Side-chain choices in a minibinder for a nucleotide pyrophosphohydrolase

How can a small helical protein cover an oily surface while accommodating the polar and charged groups scattered across it? That is the problem posed by this site on a nucleotide pyrophosphohydrolase from Cyanophyceae, where helices, strands and loops present aliphatic and aromatic side chains alongside hydroxyls and charges. The structures and the direction of each binding change are computed predictions, unconfirmed by measurement.

Target sequence: MTAIGIKPSTFLPQGLRLERTHNLTLFKFTDELGERMQTLLDKKKDDQLTPDETLELEAIGELDDIFSYINAVMMAALPATTLEQTTNAQQT

Starting binder, 83 residues: SLGSYSEEEAEYVAEILAIVFQVRHKFPDPSKRVRDFLEELIEYLKETYGELAEKMIEKDLENPEVTTIEELYDLNMDVWLNN

Predicted structure:
Amino acid sequence: MTAIGIKPSTFLPQGLRLERTHNLTLFKFTDELGERMQTLLDKKKDDQLTPDETLELEAIGELDDIFSYINAVMMAALPATTLEQTTNAQQT
Amino acid sequence: SLGSYSEEEAEYVAEILAIVFQVRHKFPDPSKRVRDFLEELIEYLKETYGELAEKMIEKDLENPEVTTIEELYDLNMDVWLNN
């Protein structure tokens, strides 16, 4: 149903965490949204998603793709030395 | 008038806007889903932070030659500090 579509922006601000390391700021999921995504993935593995939960998981996946794009642009703007200091990922 | 916003609020809005404008400078024609998300993020900031976000956005738009994250962040923070 088109009226039930979930936009990635639905998860603002509660789903967005700014992670600052050195001269790089990354868009990350909050712990709460990350846990929700894991719950939905576990339900999907067991074929237990409702239609609404399927739409929710798709929207969270789109948000993850958007964050990855933004983060990649930010990393591409850094000097190589700074990139070496930012190799420790928090949550992925 | 911007003195009613805390430093923490100013830093949050300034950092997000610096990222948004750097992404737009680096990739001025992104996919529709990225473009829509960035526009919705800007609208969220304007709805939540009001004049703070609006003045920072106006300043960024008035200074298209400012293209690095550090310069954009400083430009945005100057809006809060000087108003």

Each mutant is made from, and compared with, the parent sequence, meaning the best design so far. All substitutions are in the binder.

1. After I to L at position 19 and F to A at position 37, does the binder bind more or less avidly? Result: far less avidly, by prediction. In the parent, I19 on helix 1 touches target T25, F27 and M74, while F37 on helix 2 nestles among target L12, L63, I66, F67 and I70. The mutant cannot be placed reliably. Removing the ring plausibly empties a hydrophobic pocket, though leucine may share the blame.

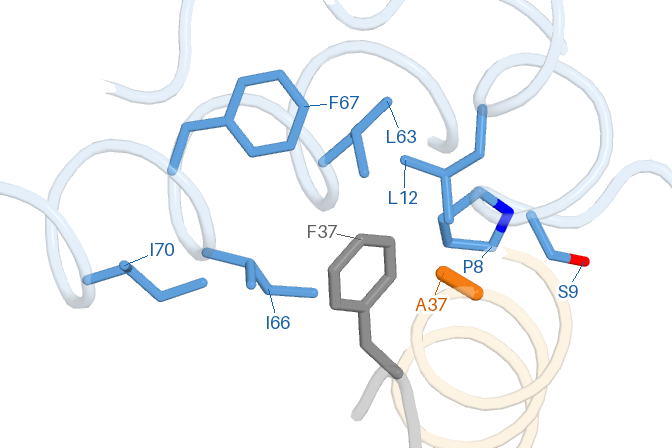
F to A at position 37, with the old side chain gray, the new one orange and target residues, including L12, L63, I66, F67 and I70, blue. Dashes in these pictures mark polar contacts in a single prediction; only those that persist from model to model count as bonds in the text.

2. Would K to I at position 26 and R to Y at position 33 be an upgrade for binding? Result: no, a predicted downgrade. Position 26 on helix 1 keeps touching target V73. Position 33 on helix 2 trades a salt bridge with target D65 for contact with target I66. A bulky ring may suit that spot poorly, but neither substitution is tested alone.

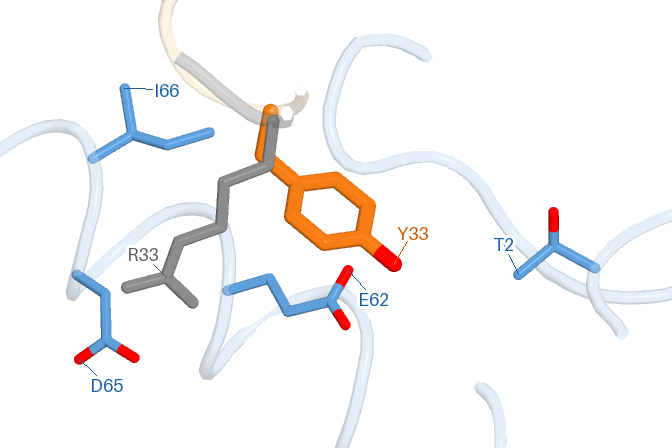
R to Y at position 33, with target E62, D65 and I66.

3. Is the binder worse than its parent after E to D at position 15, F to Y at position 27 and F to L at position 37? Result: yes, it is predicted to bind worse. On helix 1, the shorter D15 keeps the salt bridge to target R20 but loses target L18 and T25. Loop residue 27 shifts from target Y69 to V73. Binder L37 gains target S9 but gives up L12, F67 and I70, so thinner packing is a likely cost.

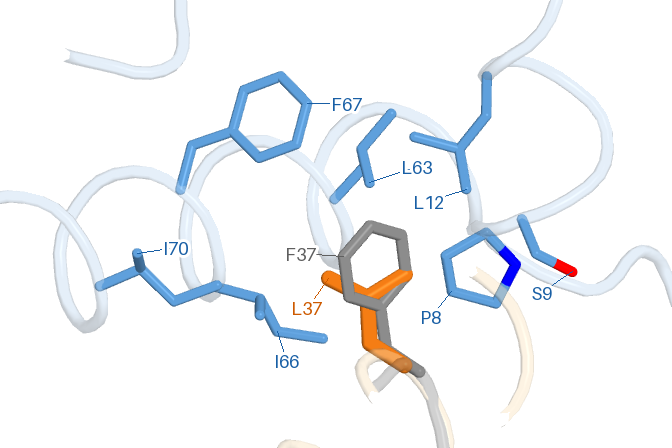
F to L at position 37, with target S9, L12, L63, I66, F67 and I70.

4. Does I to W at position 19 rate as positive, negative or null for affinity? Result: strongly negative, the calculation suggests. No dependable bound arrangement emerges. The indole is probably too large for the space isoleucine fills between target T25, F27 and M74.

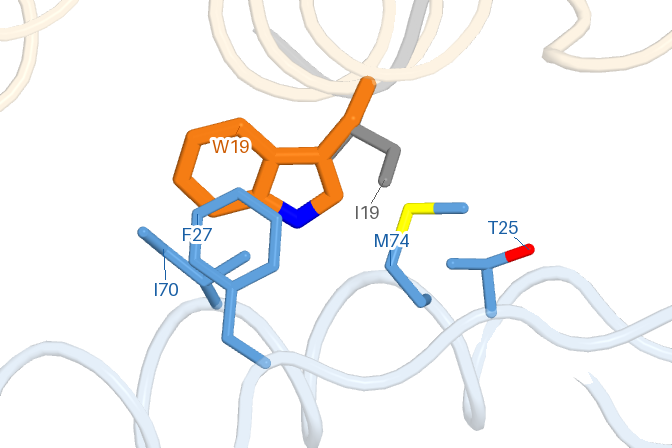
I to W at position 19, laid onto the parent's pose, with target T25, F27, I70 and M74.

5. After E to Q at position 15, I to E at position 16 and K to M at position 26, is binding more or less avid? Result: far less avid, as modelled. With no trustworthy complex, only the parent's helix 1 contacts offer clues. Glutamine removes the charge paired with target R20, and glutamate puts a charge where isoleucine meets target L18. Either could hurt, and the change beside target V73 may also matter.

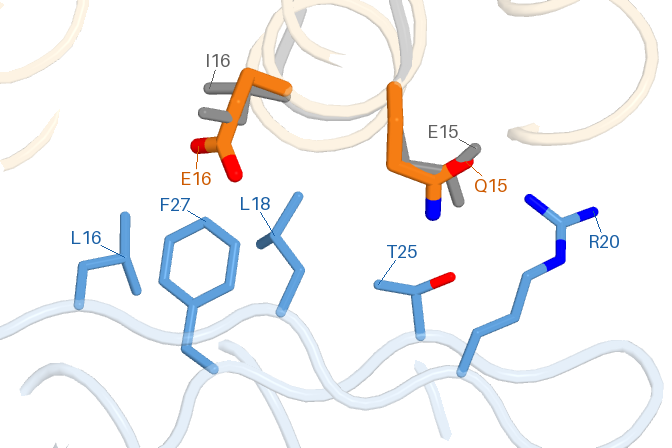
E to Q at position 15 and I to E at position 16, laid onto the parent's pose, with target L18, R20 and T25.

6. Suppose the substitutions are I to T at position 19 and Q to M at position 22. Is that an upgrade? Result: no, a computed downgrade. M22 on helix 1 adds target V73 and A77 to its contact with target M74, but binder T19 retains only target F27. The added packing apparently cannot make up for a smaller, more polar residue at 19.

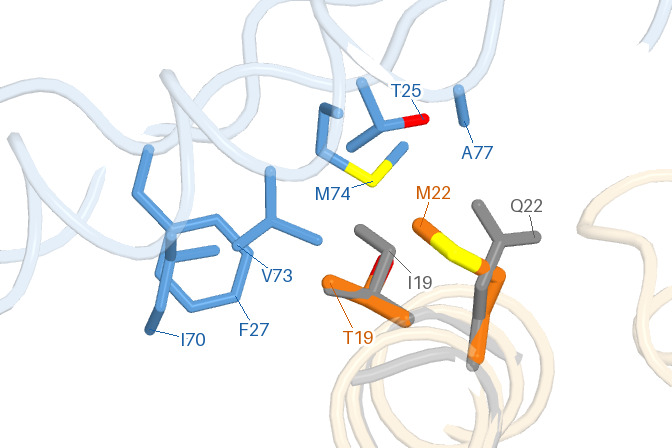
I to T at position 19 and Q to M at position 22, with target T25, F27, V73, M74 and A77.

7. Is the binder worse after I to Y at position 69? Result: no, it is predicted to bind far better, and this mutant becomes the parent sequence. On helix 4, isoleucine touches only target M74. Tyrosine keeps that contact and also reaches target T25, lying against it and forming a hydrogen bond, while binder E15 gives up both interactions with that threonine. A ring tipped with a hydroxyl seems well matched to this partly polar patch.

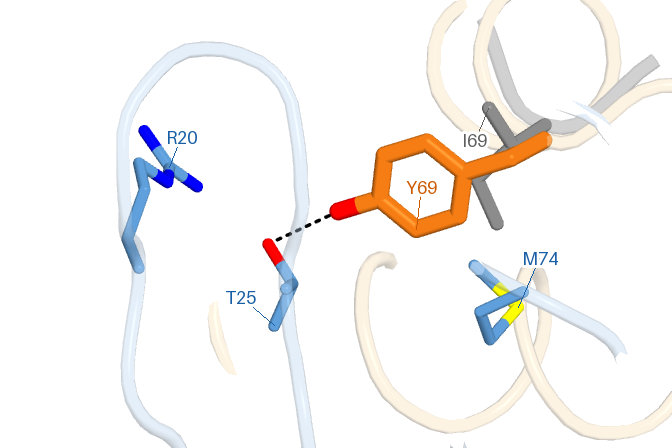
I to Y at position 69, with target R20, T25 and M74.

8. Are F to V at position 27, R to K at position 33 and L to E at position 41 together positive, negative or null for affinity? Result: strongly negative, by prediction. Binder V27 meets target Y69, and binder K33 preserves the salt bridge to target D65. On helix 2, however, leucine's packing against target L12 and F27 gives way to a glutamate that only grazes L12. Charge in that oily patch is the likeliest culprit, though it is not isolated.

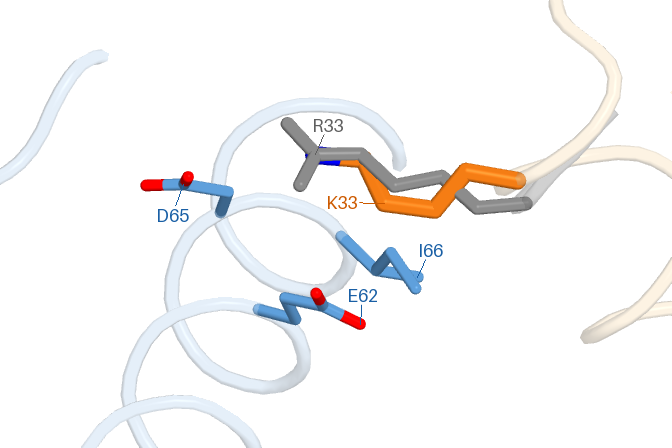
R to K at position 33, with target E62, D65 and I66.

9. After I to M at position 19, does the binder hold the target more or less avidly? Result: less avidly, the prediction indicates. Methionine keeps target T25, F27 and M74 and adds L26, so the contacts do not explain the decline. Immobilizing a more flexible chain may carry a cost.

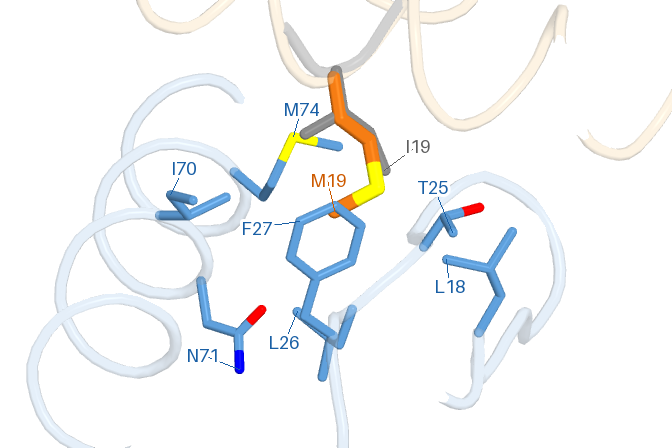
I to M at position 19, with target T25, L26, F27 and M74.

10. Would E to Y at position 15 and Y to W at position 69 upgrade binding? Result: no, a large downgrade is expected. Binder Y15 still touches target L18 but cannot form the salt bridge with target R20. Binder W69 keeps target M74 but loses the packing and hydrogen bond with target T25. Both polar losses may contribute.

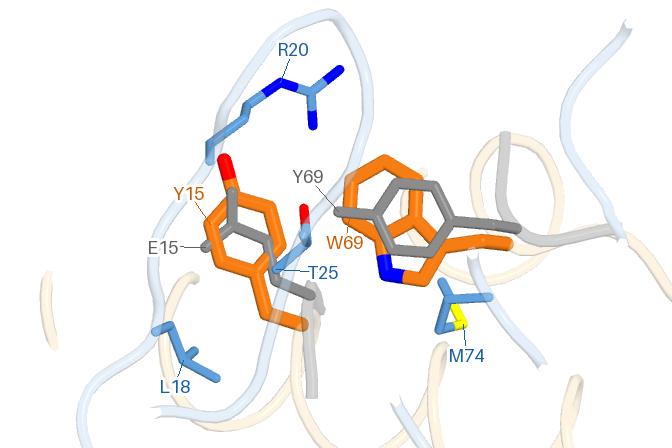
Y to W at position 69 and E to Y at position 15, with target L18, R20, T25 and M74.

11. Is the binder worse after V to M at position 23 and R to Y at position 33? Result: yes, its computed binding is far worse. M23 on helix 1 extends beyond target V73 to Y69 and I70, while binder Y33 loses the bridge to target D65 and only brushes I66. Crowding at 23 or a poorly seated ring at 33 could be responsible.

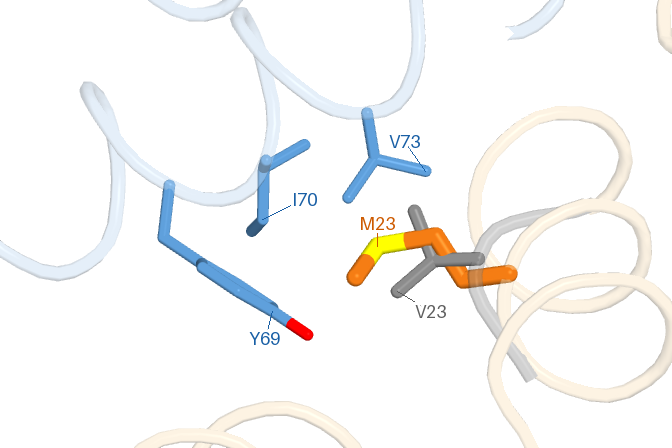
V to M at position 23, with target Y69, I70 and V73.

12. Do F to V at position 37 and L to R at position 41 rate as positive, negative or null for affinity? Result: strongly negative, as modelled. Valine no longer reaches target S9, F67 or I70. Arginine hydrogen-bonds to the backbone of target L12 and touches target L16, but loses target F27. The new bond probably cannot repay an underfilled pocket and a charge among leucines.

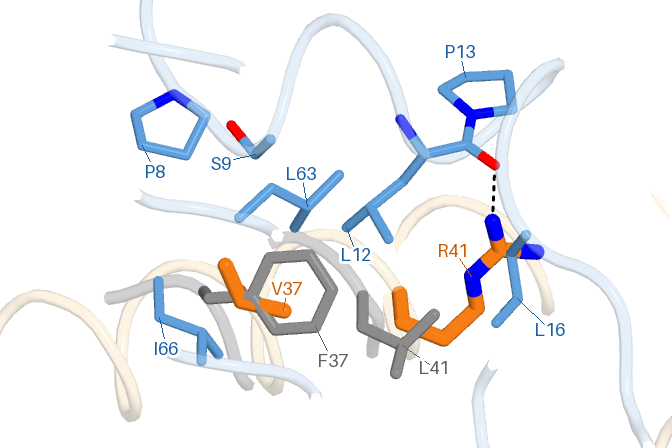
F to V at position 37 and L to R at position 41, with target L12, L16, L63 and I66.

13. After I to F at position 19, V to F at position 34 and F to L at position 37, is binding more or less avid? Result: far less avid, by calculation. The mutant's placement is too uncertain to give contacts. Rings may crowd position 19 and the spot where V34 on helix 2 meets target Y69, while leucine may underfill the pocket at 37.

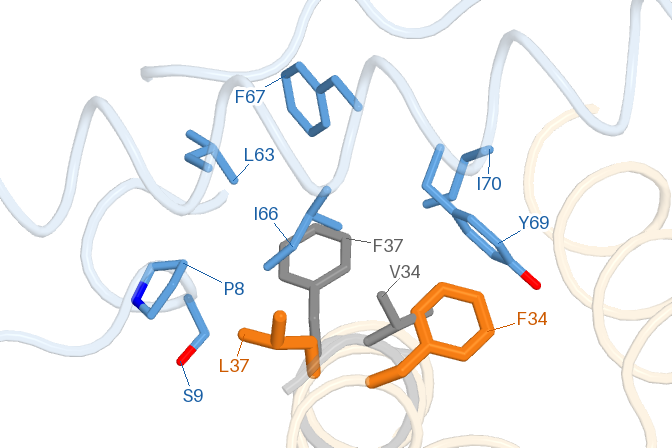
F to L at position 37 and V to F at position 34, laid onto the parent's pose, with target L63, I66, F67, Y69 and I70.

14. Suppose the mutant carries S to P at position 31 and R to A at position 33. Is that an upgrade? Result: yes, a predicted upgrade, and both enter the parent sequence. The loop serine has no lasting target contact, whereas proline rests against target Y69. Alanine gives up the bridge to target D65, but it and binder V34 now touch target I66. Added nonpolar contact, perhaps with a stiffer loop, seems to outweigh the ion pair; credit belongs to the combination.

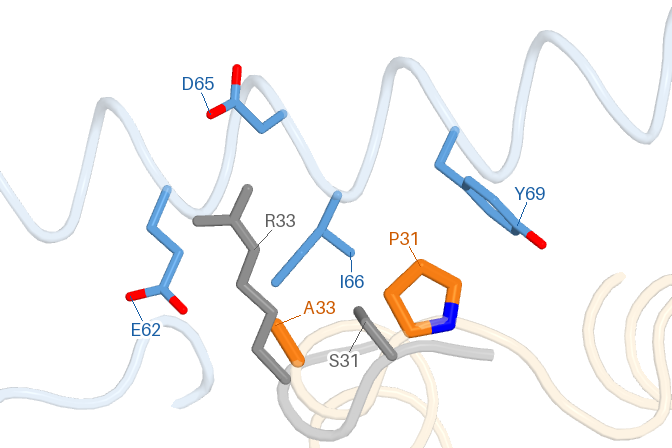
R to A at position 33 and S to P at position 31, with target D65, I66 and Y69.

15. Is the binder worse after F to V at position 27, A to S at position 33 and E to D at position 40? Result: no, it is expected to bind better, and all three join the parent sequence. Positions 27 and 33 keep target V73 and I66, respectively. D40 on helix 2 retains the salt bridge to target K7 and makes a hydrogen bond to target S9 that the parent lacks. That bond may help offset packing lost at binder P30 and V34, though no substitution is isolated.

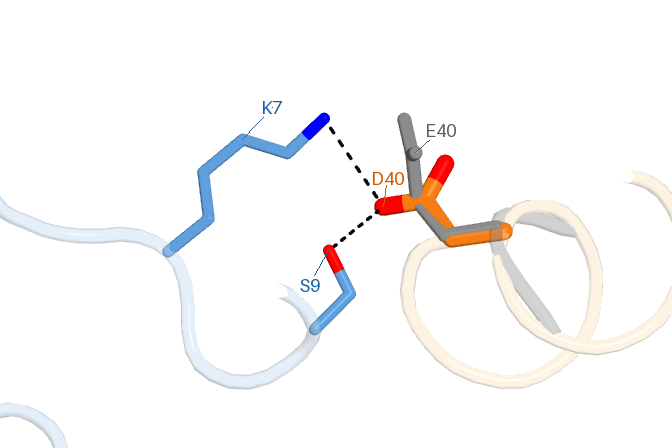
E to D at position 40, with target K7 and S9.

16. Is Y to R at position 12 positive, negative or null for affinity? Result: most likely null, by prediction, so the parent stays. This helix 1 position exchanges packing against target L18 for a hydrogen bond to the backbone of target L16, which binder I16 now also touches. Gains and losses appear to cancel.

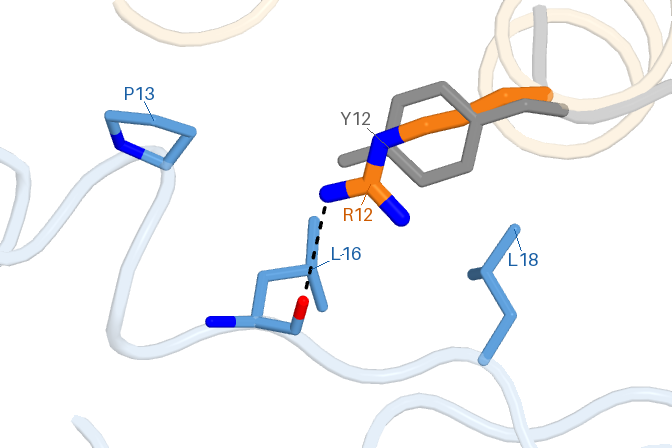
Y to R at position 12, with target P13, L16 and L18.

17. After K to P at position 32 and L to I at position 72, does the binder bind more or less avidly? Result: apparently neither; modelled binding looks unchanged, and the parent stays. These positions, on helices 2 and 4, make no persistent target contact before or after, which probably explains the indifference.

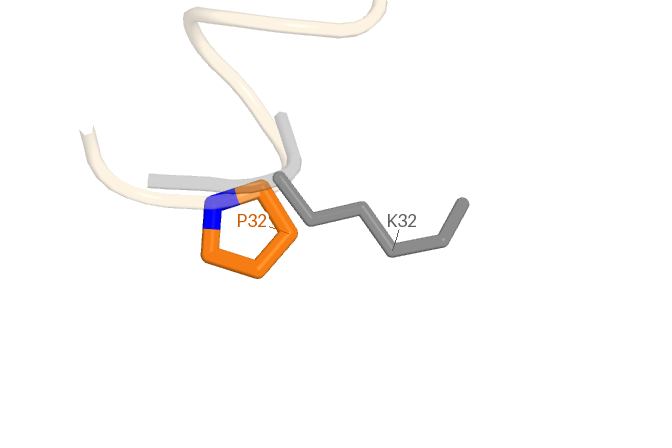
K to P at position 32, with no target residue near enough to be drawn.

18. Would I to L at position 19 and F to W at position 37 be an upgrade? Result: no, a predicted downgrade. Leucine keeps isoleucine's partners. Tryptophan gains target P8 and loses target L12, while binder V34 and L38 add packing. The contacts offer no clear explanation, though either new shape may fit less comfortably.

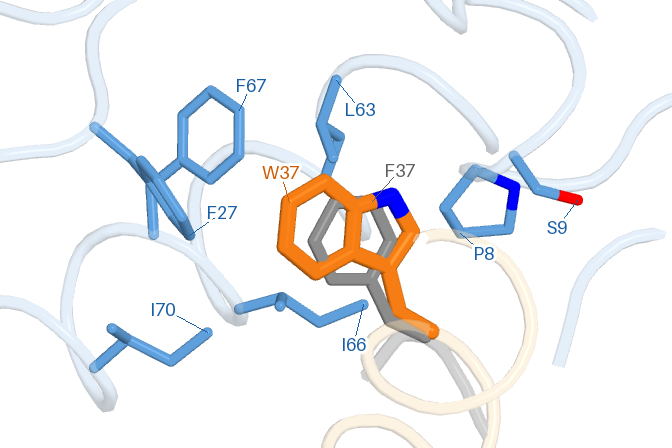
F to W at position 37, with target P8, F27, L63, I66, F67 and I70.

19. Is the binder worse after V to T at position 23 and L to F at position 38? Result: no, computed binding is about the same, and the parent stays. Threonine, similar in shape to valine, still meets target V73. F38 on helix 2 firms up a marginal contact with target I70. Binder P30 and V34 gain packing while binder Q22 loses target M74, so the changes may balance.

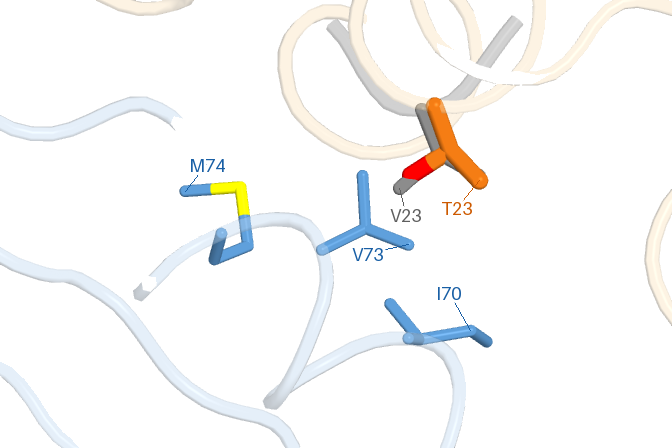
V to T at position 23, with target I70, V73 and M74.

The best design overall is mutant 15, predicted to bind far better than the start and modelled with a confident interface. It carries F to V at position 27, S to P at position 31, R to S at position 33, E to D at position 40 and I to Y at position 69.

Final sequence: SLGSYSEEEAEYVAEILAIVFQVRHKVPDPPKSVRDFLEDLIEYLKETYGELAEKMIEKDLENPEVTTYEELYDLNMDVWLNN

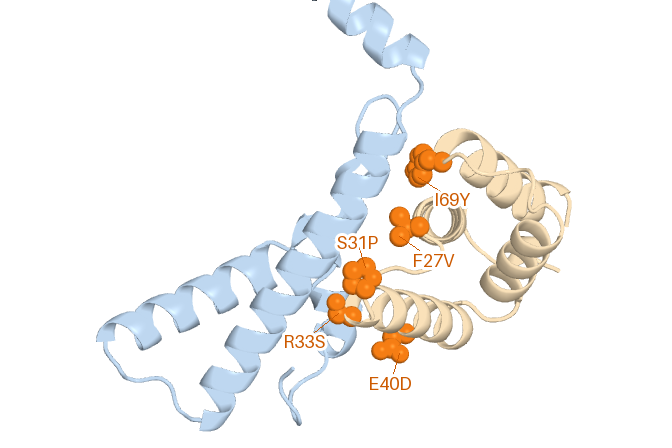
The final complex, with the target pale blue, the binder pale orange and side chains that differ from the start as orange spheres.

For this target, the predictions favor a closely fitted hydrophobic center: isoleucine at binder position 19 against target T25, F27 and M74, phenylalanine at 37 among target L12, L63, I66, F67 and I70, and leucine at 41 beside target L12 and F27. Around it they favor tyrosine at 69 bonding to target T25, glutamate at 15 pairing with target R20, and aspartate at 40 engaging target K7 and S9. Proline at 31 and a small residue at 33 suit the surface at target Y69 and I66. Among these positions, only 19 and 69 are tested singly, so the other preferences rest on combinations. The predictions argue against resizing 19 or 37, placing charge at 16 or 41, putting tyrosine at 33, and assuming that a side chain fits better because it touches more of the target.